Side-chain swaps in a nanobody against a Streptomyces secreted protein

Target, a secreted protein from Streptomyces (possibly a single domain): MRFVRIHHTTVPALLLAGATLLGGPALAATGPDFQYVGQDDRVHGLTSPKGCVEAEGGGARPVTNGTRGSATLYRDPGCSGRVVGVLRPGDISQVRPYFASVRFPVTG

Starting nanobody, numbered sequentially like the target: EVQLVESGGGLVQPGGSLRLSCTTSTSLLDILAIGWYRQAPGKQRELVASILSNGKIDYADSMKGRFTISRDNARNTVFLEMNNLTTEDTAVYYCNALLRSGRWIQAYYWGQGTQVTVSS

Modelled complex:
């Protein structure tokens, strides 16, 4: 377990290799608007998210909401089950238990 | 690259106390969240306590009242005061920090861990 001594290459390299960049560098922002650390021990990012978005099971670590709207965190996929957290614009918070989906406002 | 150095672990009798330290190679002002996790043999790593950049502190329910997390920004150090220790607190304790760029998580790091052993 401790012989995985460097999460550095996993987090920054995979982040730079594009899990977050798949949504990000296309024109919109200098970085993702919503981030969490998943149960896979990786940082996940969403750029300009709207409606219900599936998450890869974040929790017990910080979640950041850099969007302009509130983010509602659900335990189960499909924005179902128990609400485990609500983050206002600009909020950072811990979420326990883990969450599987996030609902964002539809703007417009 | 950010480095995290834990210290203060060791062998202690039940009912005893320890103070863990985690010193970072960067300013705590550049960190979104920093705190302590632990892993006992055969168990999953679990949150013990953390401090977010907005000052919020979060404790795992089982540590409430016995453990206190604090920080010293001038020394780039986060502390975990552990009191009234029991054998169930025996674990490797890890420091974890999420580096920020504005409100984004830029990267995160684990320390190498420090062993806490509670035994008669």
């Amino acid at each position: 377990m401790r012989f995985v001594r460097i999460h550095h290459t996993t987090v920054p390299a995979l982040l730079l290799a594009g899990a977050t960049l798949l949504g990000g560098p296309a024109l919109a922002a200098t970085g993702p608007d919503f981030q969490y650390v998943g149960q896979d021990d990786r940082v996940h990012g969403l750029t300009s998210p709207k409606g219900c978005v599936e998450a890869e099971g974040g929790g017990a670590r910080p979640v950041t909401n850099g969007t302009r709207g509130s983010a509602t965190l659900y335990r189960d996929p499909g924005c179902s089950g128990r609400v485990v957290g609500v983050l206002r614009p600009g909020d950072i918070s811990q979420v326990r238990p883990y969450f599987a989906s996030v609902r964002f406002p539809v703007t417009g | 690259e950010v480095q995290l150095v834990e210290s203060g672990g060791g062998l202690v009798q039940p009912g005893g106390s320890l103070r863990l330290s985690c010193t970072t190679s960067t300013s705590l002002l550049d960190i979104l969240a920093i705190g302590w996790y632990r892993q006992a043999p055969g168990k999953q790593r679990e949150l013990v306590a953390s401090i977010l950049s907005n000052g919020k502190i979060d404790y795992a329910d089982s540590m409430k009242g016995r453990f206190t997390i604090s920080r010293d920004n001038a020394r780039n150090t986060v502390f975990l005061e552990m009191n009234n220790l029991t054998t169930e607190d025996t674990a490797v304790y890890y420091c974890n920090a999420l580096l920020r760029s504005g409100r984004w998580i830029q990267a995160y790091y684990w320390g190498q861990g420090t062993q806490v052993t509670v035994s008669s």

All structures and effects described here come from computational prediction, and no binding has been measured.

Round 1. With A33V in CDR1 and Y109P in CDR3, predicted affinity is essentially unchanged. The old side chains rest against target P62 and H8, respectively, whereas neither replacement holds a steady contact. The nanobody repositions, and new hydrogen bonds from its R103 and Y108 may offset reduced packing by CDR2. The starting design remains the parent sequence.

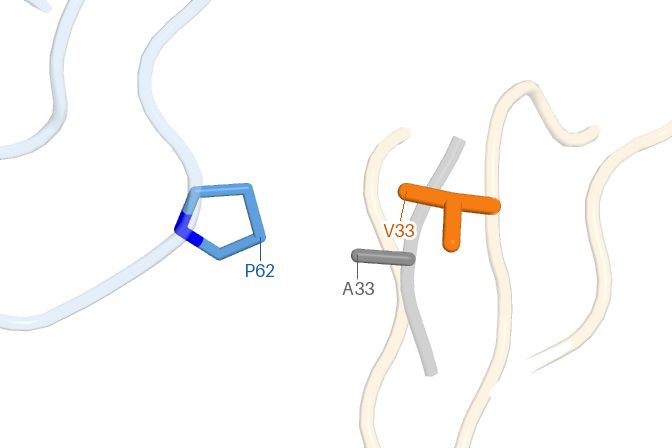
A33V beside target P62, with the old side chain in gray, the new one in orange and target residues in blue. Throughout, dashed lines are the polar contacts of just the one model drawn; only those that persist from model to model count as bonds in the text.

Round 2. L98Y, in CDR3, leaves the modelled interaction about as strong as before. The larger tyrosine keeps leucine's contact with target P62 and also reaches V37. As the pose shifts, binder D61 forms a salt bridge with target R96, but binder K64 brings a like charge close to that arginine, and binder N54 stops packing against target I92. These changes may cancel, and the swap is not kept.

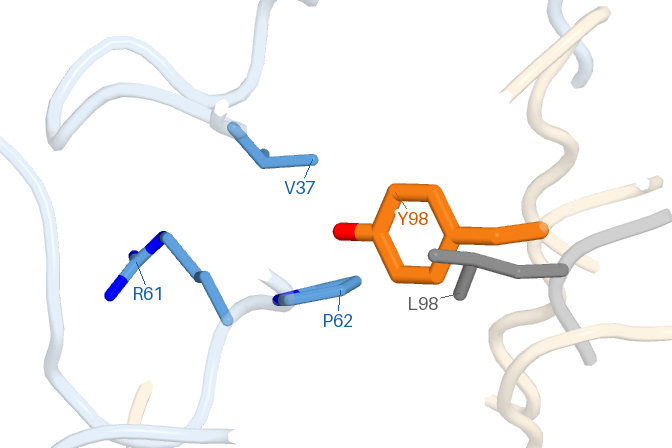
L98Y with target V37, R61 and P62.

Round 3. The variant carrying D58Q in CDR2 and I105T in CDR3 is expected to be a much weaker binder. In the parent sequence, D58 forms a salt bridge with target R96, while I105 lies against target Q35 and V43. Glutamine removes the charge, and threonine offers less nonpolar surface. No reliable complex emerges, and either swap could be responsible. Both are dropped.

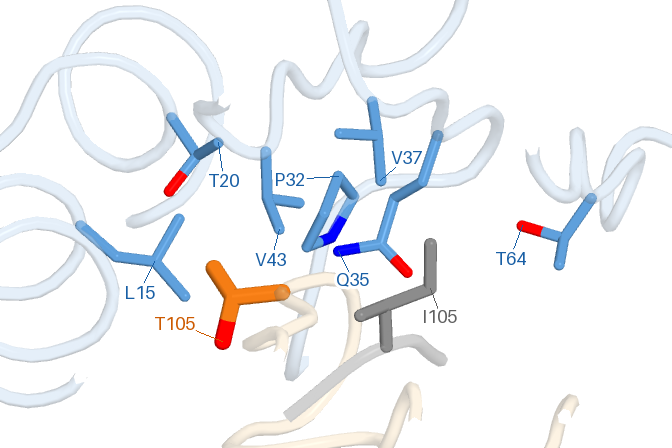
I105T overlaid on the parent pose, near target Q35, V37, V43 and T64.

Round 4. When D58N is combined with L98V, predicted affinity decreases sharply. Asparagine has nearly the shape of aspartate but cannot form its salt bridge with target R96, and valine is shorter than the leucine that touches target P62. The binding mode again becomes uncertain. Loss of the charge is a plausible common cause with round 3, though neither round isolates it. The parent sequence stands.

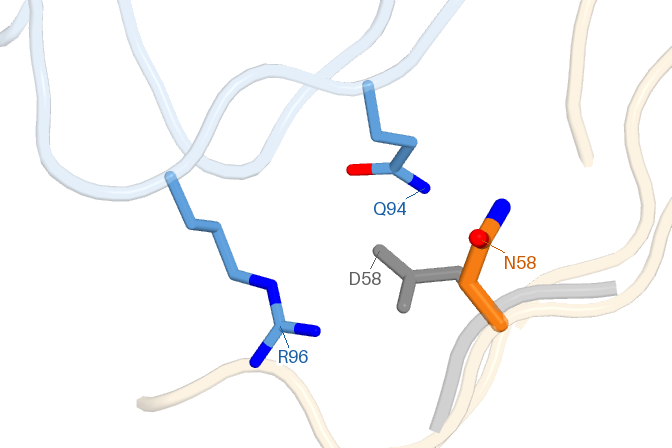
D58N overlaid on the parent pose, near target Q94 and R96.

Round 5. R103I, in CDR3, makes no appreciable difference to predicted affinity. The arginine only grazes target Q35, T64 and G66, and the isoleucine only grazes T64, so little appears to depend on this side chain here. The pose moves, and binder N54 loses its packing against target I92. The swap is not adopted.

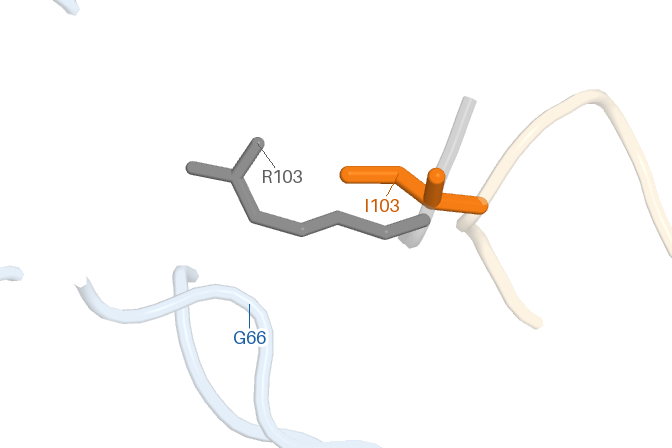
R103I near target G66.

Round 6. With W104L and Y108K, both in CDR3, the modelled interaction gets stronger. Tryptophan sits against target G31 and P32, whereas leucine settles against D33 and Q35. Lysine preserves tyrosine's packing and hydrogen bond to the backbone of target D41, gives up V43, and adds a salt bridge to the D41 carboxylate. In the shifted pose, binder W110 also hydrogen-bonds to D41, and binder D61 pairs with target R96, although binder K64 is close by. Charge complementarity probably helps, but this round cannot apportion the gain. Both swaps enter the parent sequence.

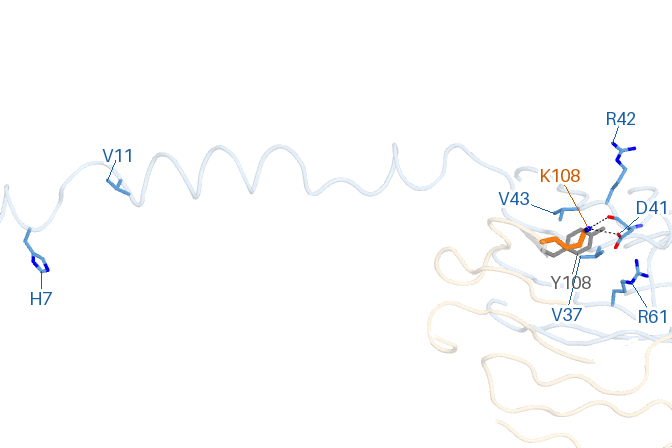
Y108K with target V37, D41, R42, V43 and R61.

Round 7. R103I is now made in the updated parent sequence, and predicted affinity increases greatly. Both side chains pack against target G90, but with isoleucine the backbone at this position also hydrogen-bonds to target T64. The compact, β-branched residue may favor a loop shape that permits this bond. The contrast with round 5 suggests that the benefit depends on the pose set up by the round 6 swaps. I103 is carried forward.

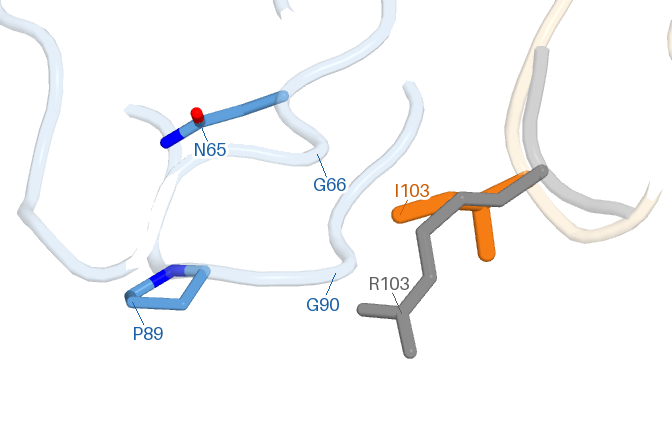
R103I with target N65, G66, P89 and G90.

Round 8. S101A together with Q106I, both in CDR3, gives what is expected to be a far weaker binder. Neither original residue has a persistent contact with the target, yet the variant cannot be placed on it reliably. Both swaps remove a polar group, which might disturb the loop itself, but the contacts offer no explanation. Neither is kept.

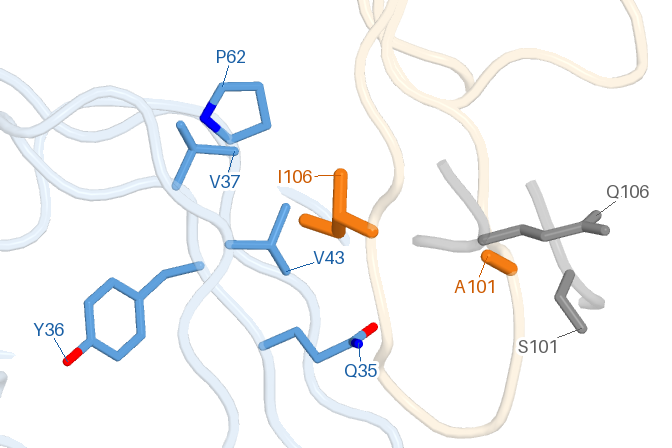
Q106I and S101A overlaid on the parent pose, near target Q35, Y36, V37, V43 and P62.

Round 9. With Q106I alone, the modelled interaction gets much weaker. No dependable pose is found, so this swap is enough to reproduce the previous result, and the effect of S101A remains unknown. Because Q106 makes no steady target contact, its role is presumably indirect, perhaps in shaping the loop that presents binder I103, L104 and I105. Glutamine stays.

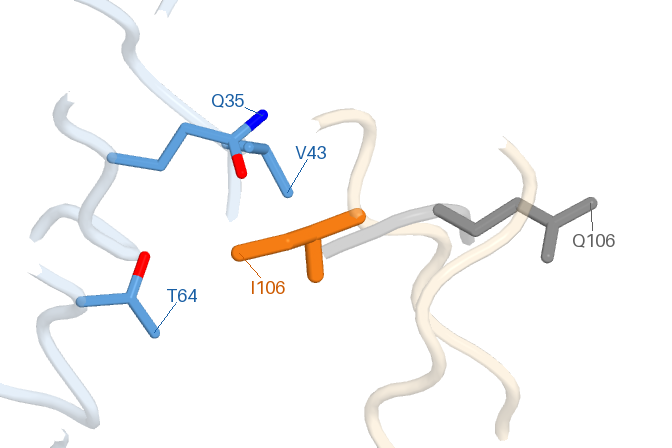
Q106I overlaid on the parent pose, near target Q35, V43 and T64.

Round 10. Y59D, in CDR2, causes a large decrease in predicted affinity. Both residues hydrogen-bond to target R96 through their backbone, and the added negative charge makes no salt bridge. The nanobody shifts, losing packing from its A33 to target P62 and from its N54 to target I92, as well as the hydrogen bond from its K56 to target S93. The aromatic ring may help support CDR2, and tyrosine is retained.

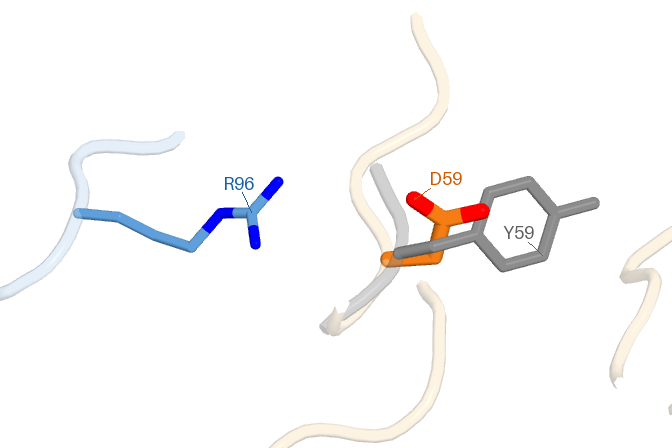
Y59D near target R96, with the parent binder overlaid on the variant's pose.

Round 11. I105F, in CDR3, yields a nanobody expected to bind much more weakly. Phenylalanine keeps the backbone hydrogen bond to target Q35 and the packing against Q35 and V43, and extends to Y36, V37 and T64. The broader contact does not account for the loss; possibly the rigid ring crowds a space better suited to isoleucine. The swap is discarded.

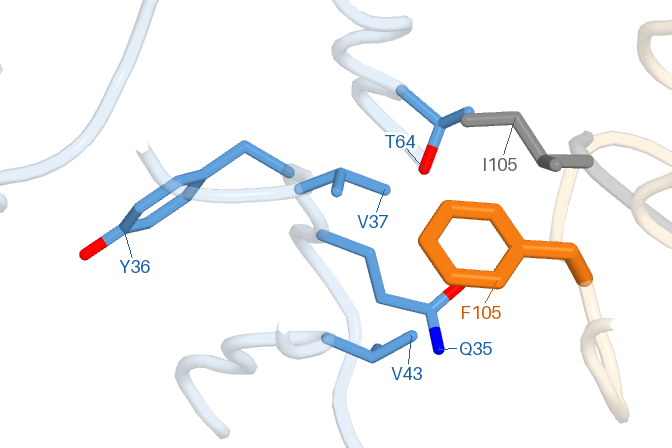
I105F with target Q35, Y36, V37, V43 and T64.

Round 12. After A107G in CDR3, the modelled interaction gets weaker. Neither residue steadily touches the target, but neighboring binder K108 loses its hydrogen bond to the backbone of target D41 while gaining contact with V43. Binder W110 no longer packs against D41, and binder A33 leaves target P62. Glycine's flexibility may loosen this end of the loop. Alanine remains in the parent sequence.

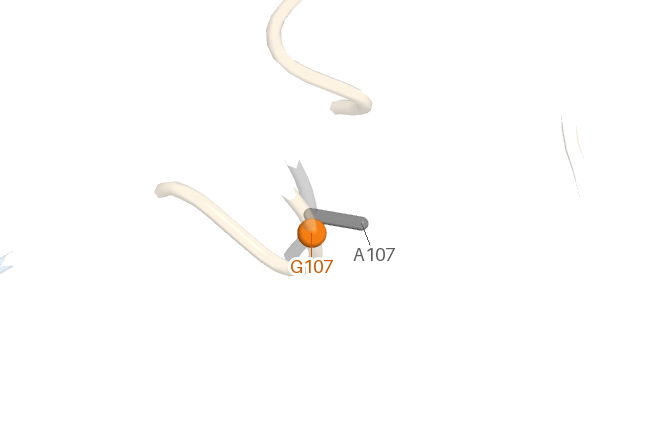
A107G, with no target residue near enough to be drawn.

Round 13. L98A is paired with the reversion I103R, and predicted affinity decreases steeply. Alanine still touches target P62 but no longer reaches V37. Arginine loses the backbone bond to target T64 and the contact with G90, merely brushing T30, P32, D33 and Q35. In the altered pose, binder N54 and K56 also release target I92 and S93. Round 7 suggests that the reversion explains much of this, leaving the cost of L98A unresolved. Neither swap is kept.

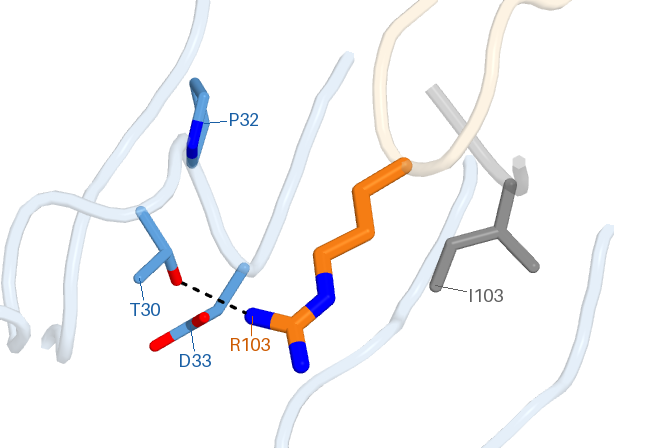
I103R near target T30, P32 and D33, with the parent binder overlaid on the variant's pose.

Round 14. The combination of A33L and L98Y is expected to be a weaker binder. Leucine at position 33 extends from target P62 to R61 and Q94, while tyrosine covers V37 and P62 just as L98 does. The pose shifts, and hydrogen bonds from binder N54, K56 and W110 to target I92, S93 and D41, respectively, disappear. The added bulk around P62 may push the nanobody out of register. Both swaps are set aside.

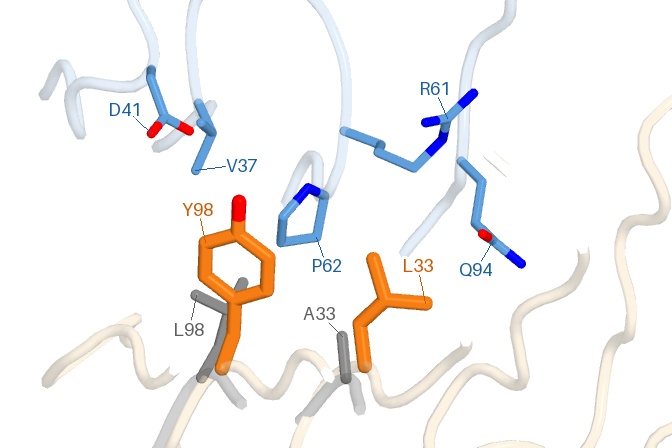
A33L and L98Y with target V37, D41, R61, P62 and Q94.

Round 15. On reversion of L104 to tryptophan (L104W), the modelled interaction gets far weaker. The indole spreads beyond target D33 and Q35 to P32, F34, T64 and G66, but binder A33, N54 and L98 lose their packing against target P62, I92 and V37, respectively. The large ring may prevent the rest of the nanobody from seating closely. This single swap shows that leucine is favored in the current parent sequence, where it stays.

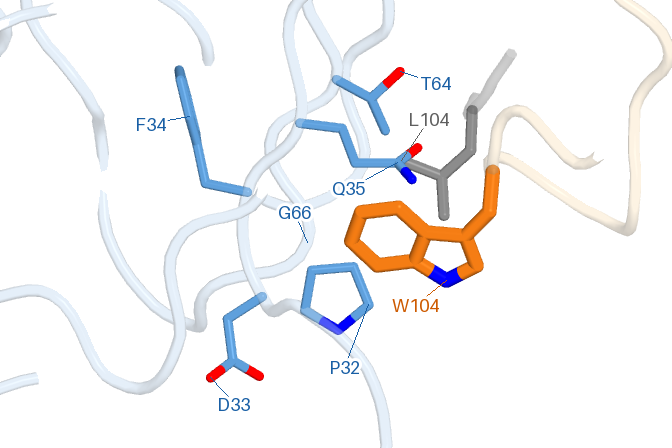
L104W with target P32, D33, F34, Q35, T64 and G66.

Round 16. Predicted affinity decreases drastically with D58I in CDR2. Aspartate both packs against target R96 and pairs with its charge, whereas isoleucine offers only a nonpolar surface, and the complex is no longer modelled with any certainty. Together with rounds 3 and 4, this points to a need for the negative charge, even with binder D61 available to pair with the same arginine. D58 is retained.

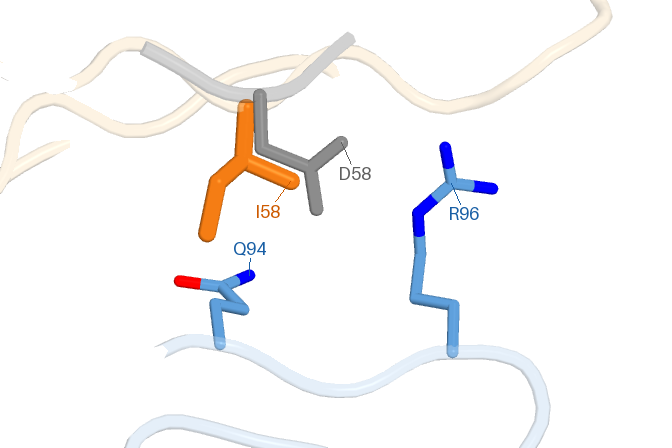
D58I overlaid on the parent pose, near target Q94 and R96.

Round 17. L52K, in CDR2, is expected to make a far weaker binder. Leucine lies across target I92, S93 and Q94, an uncharged stretch of strand. Lysine would probably have to shed water there without an acidic partner to compensate, and the variant finds no convincing pose. The parent sequence keeps leucine.

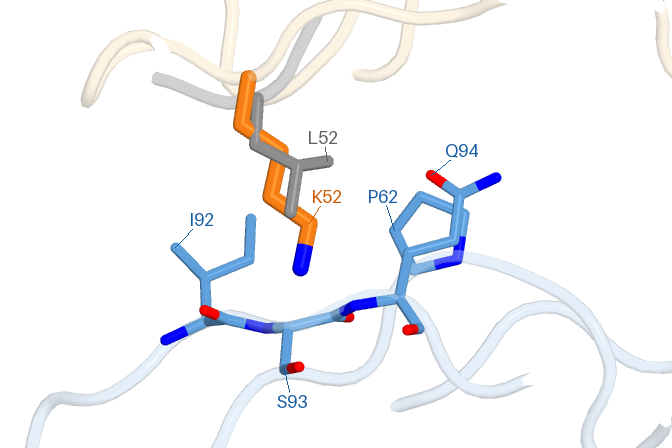
L52K overlaid on the parent pose, near target P62, I92, S93 and Q94.

Round 18. With S53F in CDR2 and L98Y in CDR3, the modelled interaction gets weaker. Serine brushes target I92, phenylalanine finds no lasting contact, and tyrosine meets the same target V37 and P62 as leucine. Binder N54 and K56 lose their hydrogen bonds to target I92 and S93, and binder K108 stops packing against target D41. Those bonds also vanish in round 14, which casts suspicion on the shared L98Y, but its only solo test, in the starting design, is neutral. Neither swap is kept.

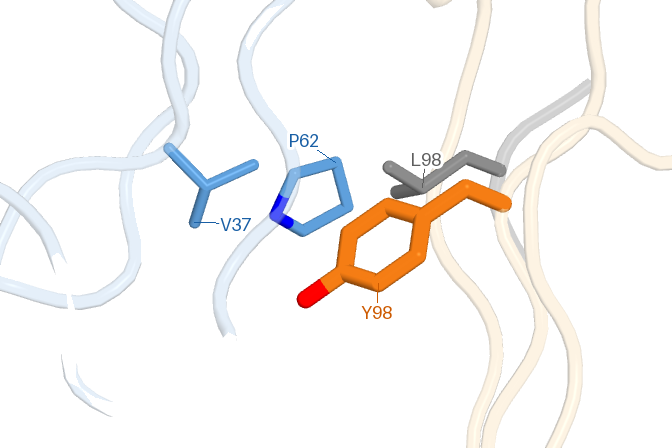
L98Y with target V37 and P62.

The best design is that of round 7, which carries R103I, W104L and Y108K. It is expected to be a much stronger binder than the starting nanobody, although confidence in its modelled interface is only moderate.

Final sequence: EVQLVESGGGLVQPGGSLRLSCTTSTSLLDILAIGWYRQAPGKQRELVASILSNGKIDYADSMKGRFTISRDNARNTVFLEMNNLTTEDTAVYYCNALLRSGILIQAKYWGQGTQVTVSS

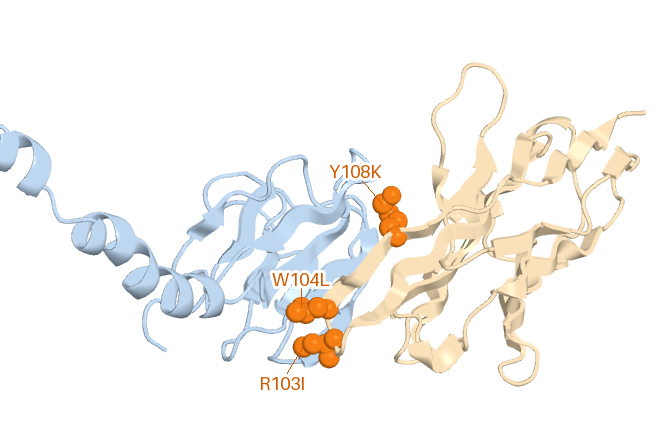
The final complex, with the target in pale blue, the nanobody in pale orange and side chains that differ from the start as orange spheres.

Against this target, the predictions favor complementary charges flanking a surface of modestly sized nonpolar residues. Target R96 calls for an acidic side chain at binder position 58, supported by D61. Target D41 is well matched by binder K108 and W110, although the lysine is never tested alone. In CDR2, leucine at 52 covers target I92 to Q94, while binder S50, N54 and K56 supply hydrogen bonds along that strand. In CDR3, aliphatic I103, L104 and I105 are preferred, packing against target G90, D33, Q35 and V43 and making backbone bonds to T64 and Q35. Binder A33 and L98 suffice around target P62.

The predictions disfavor removing the charge at binder position 58, adding one at 52, and placing aromatic rings at 104 or 105, even though those rings touch more of the target. They also favor preserving binder Y59, Q106 and A107, whose side chains appear to matter indirectly, probably by holding the binding loops in shape.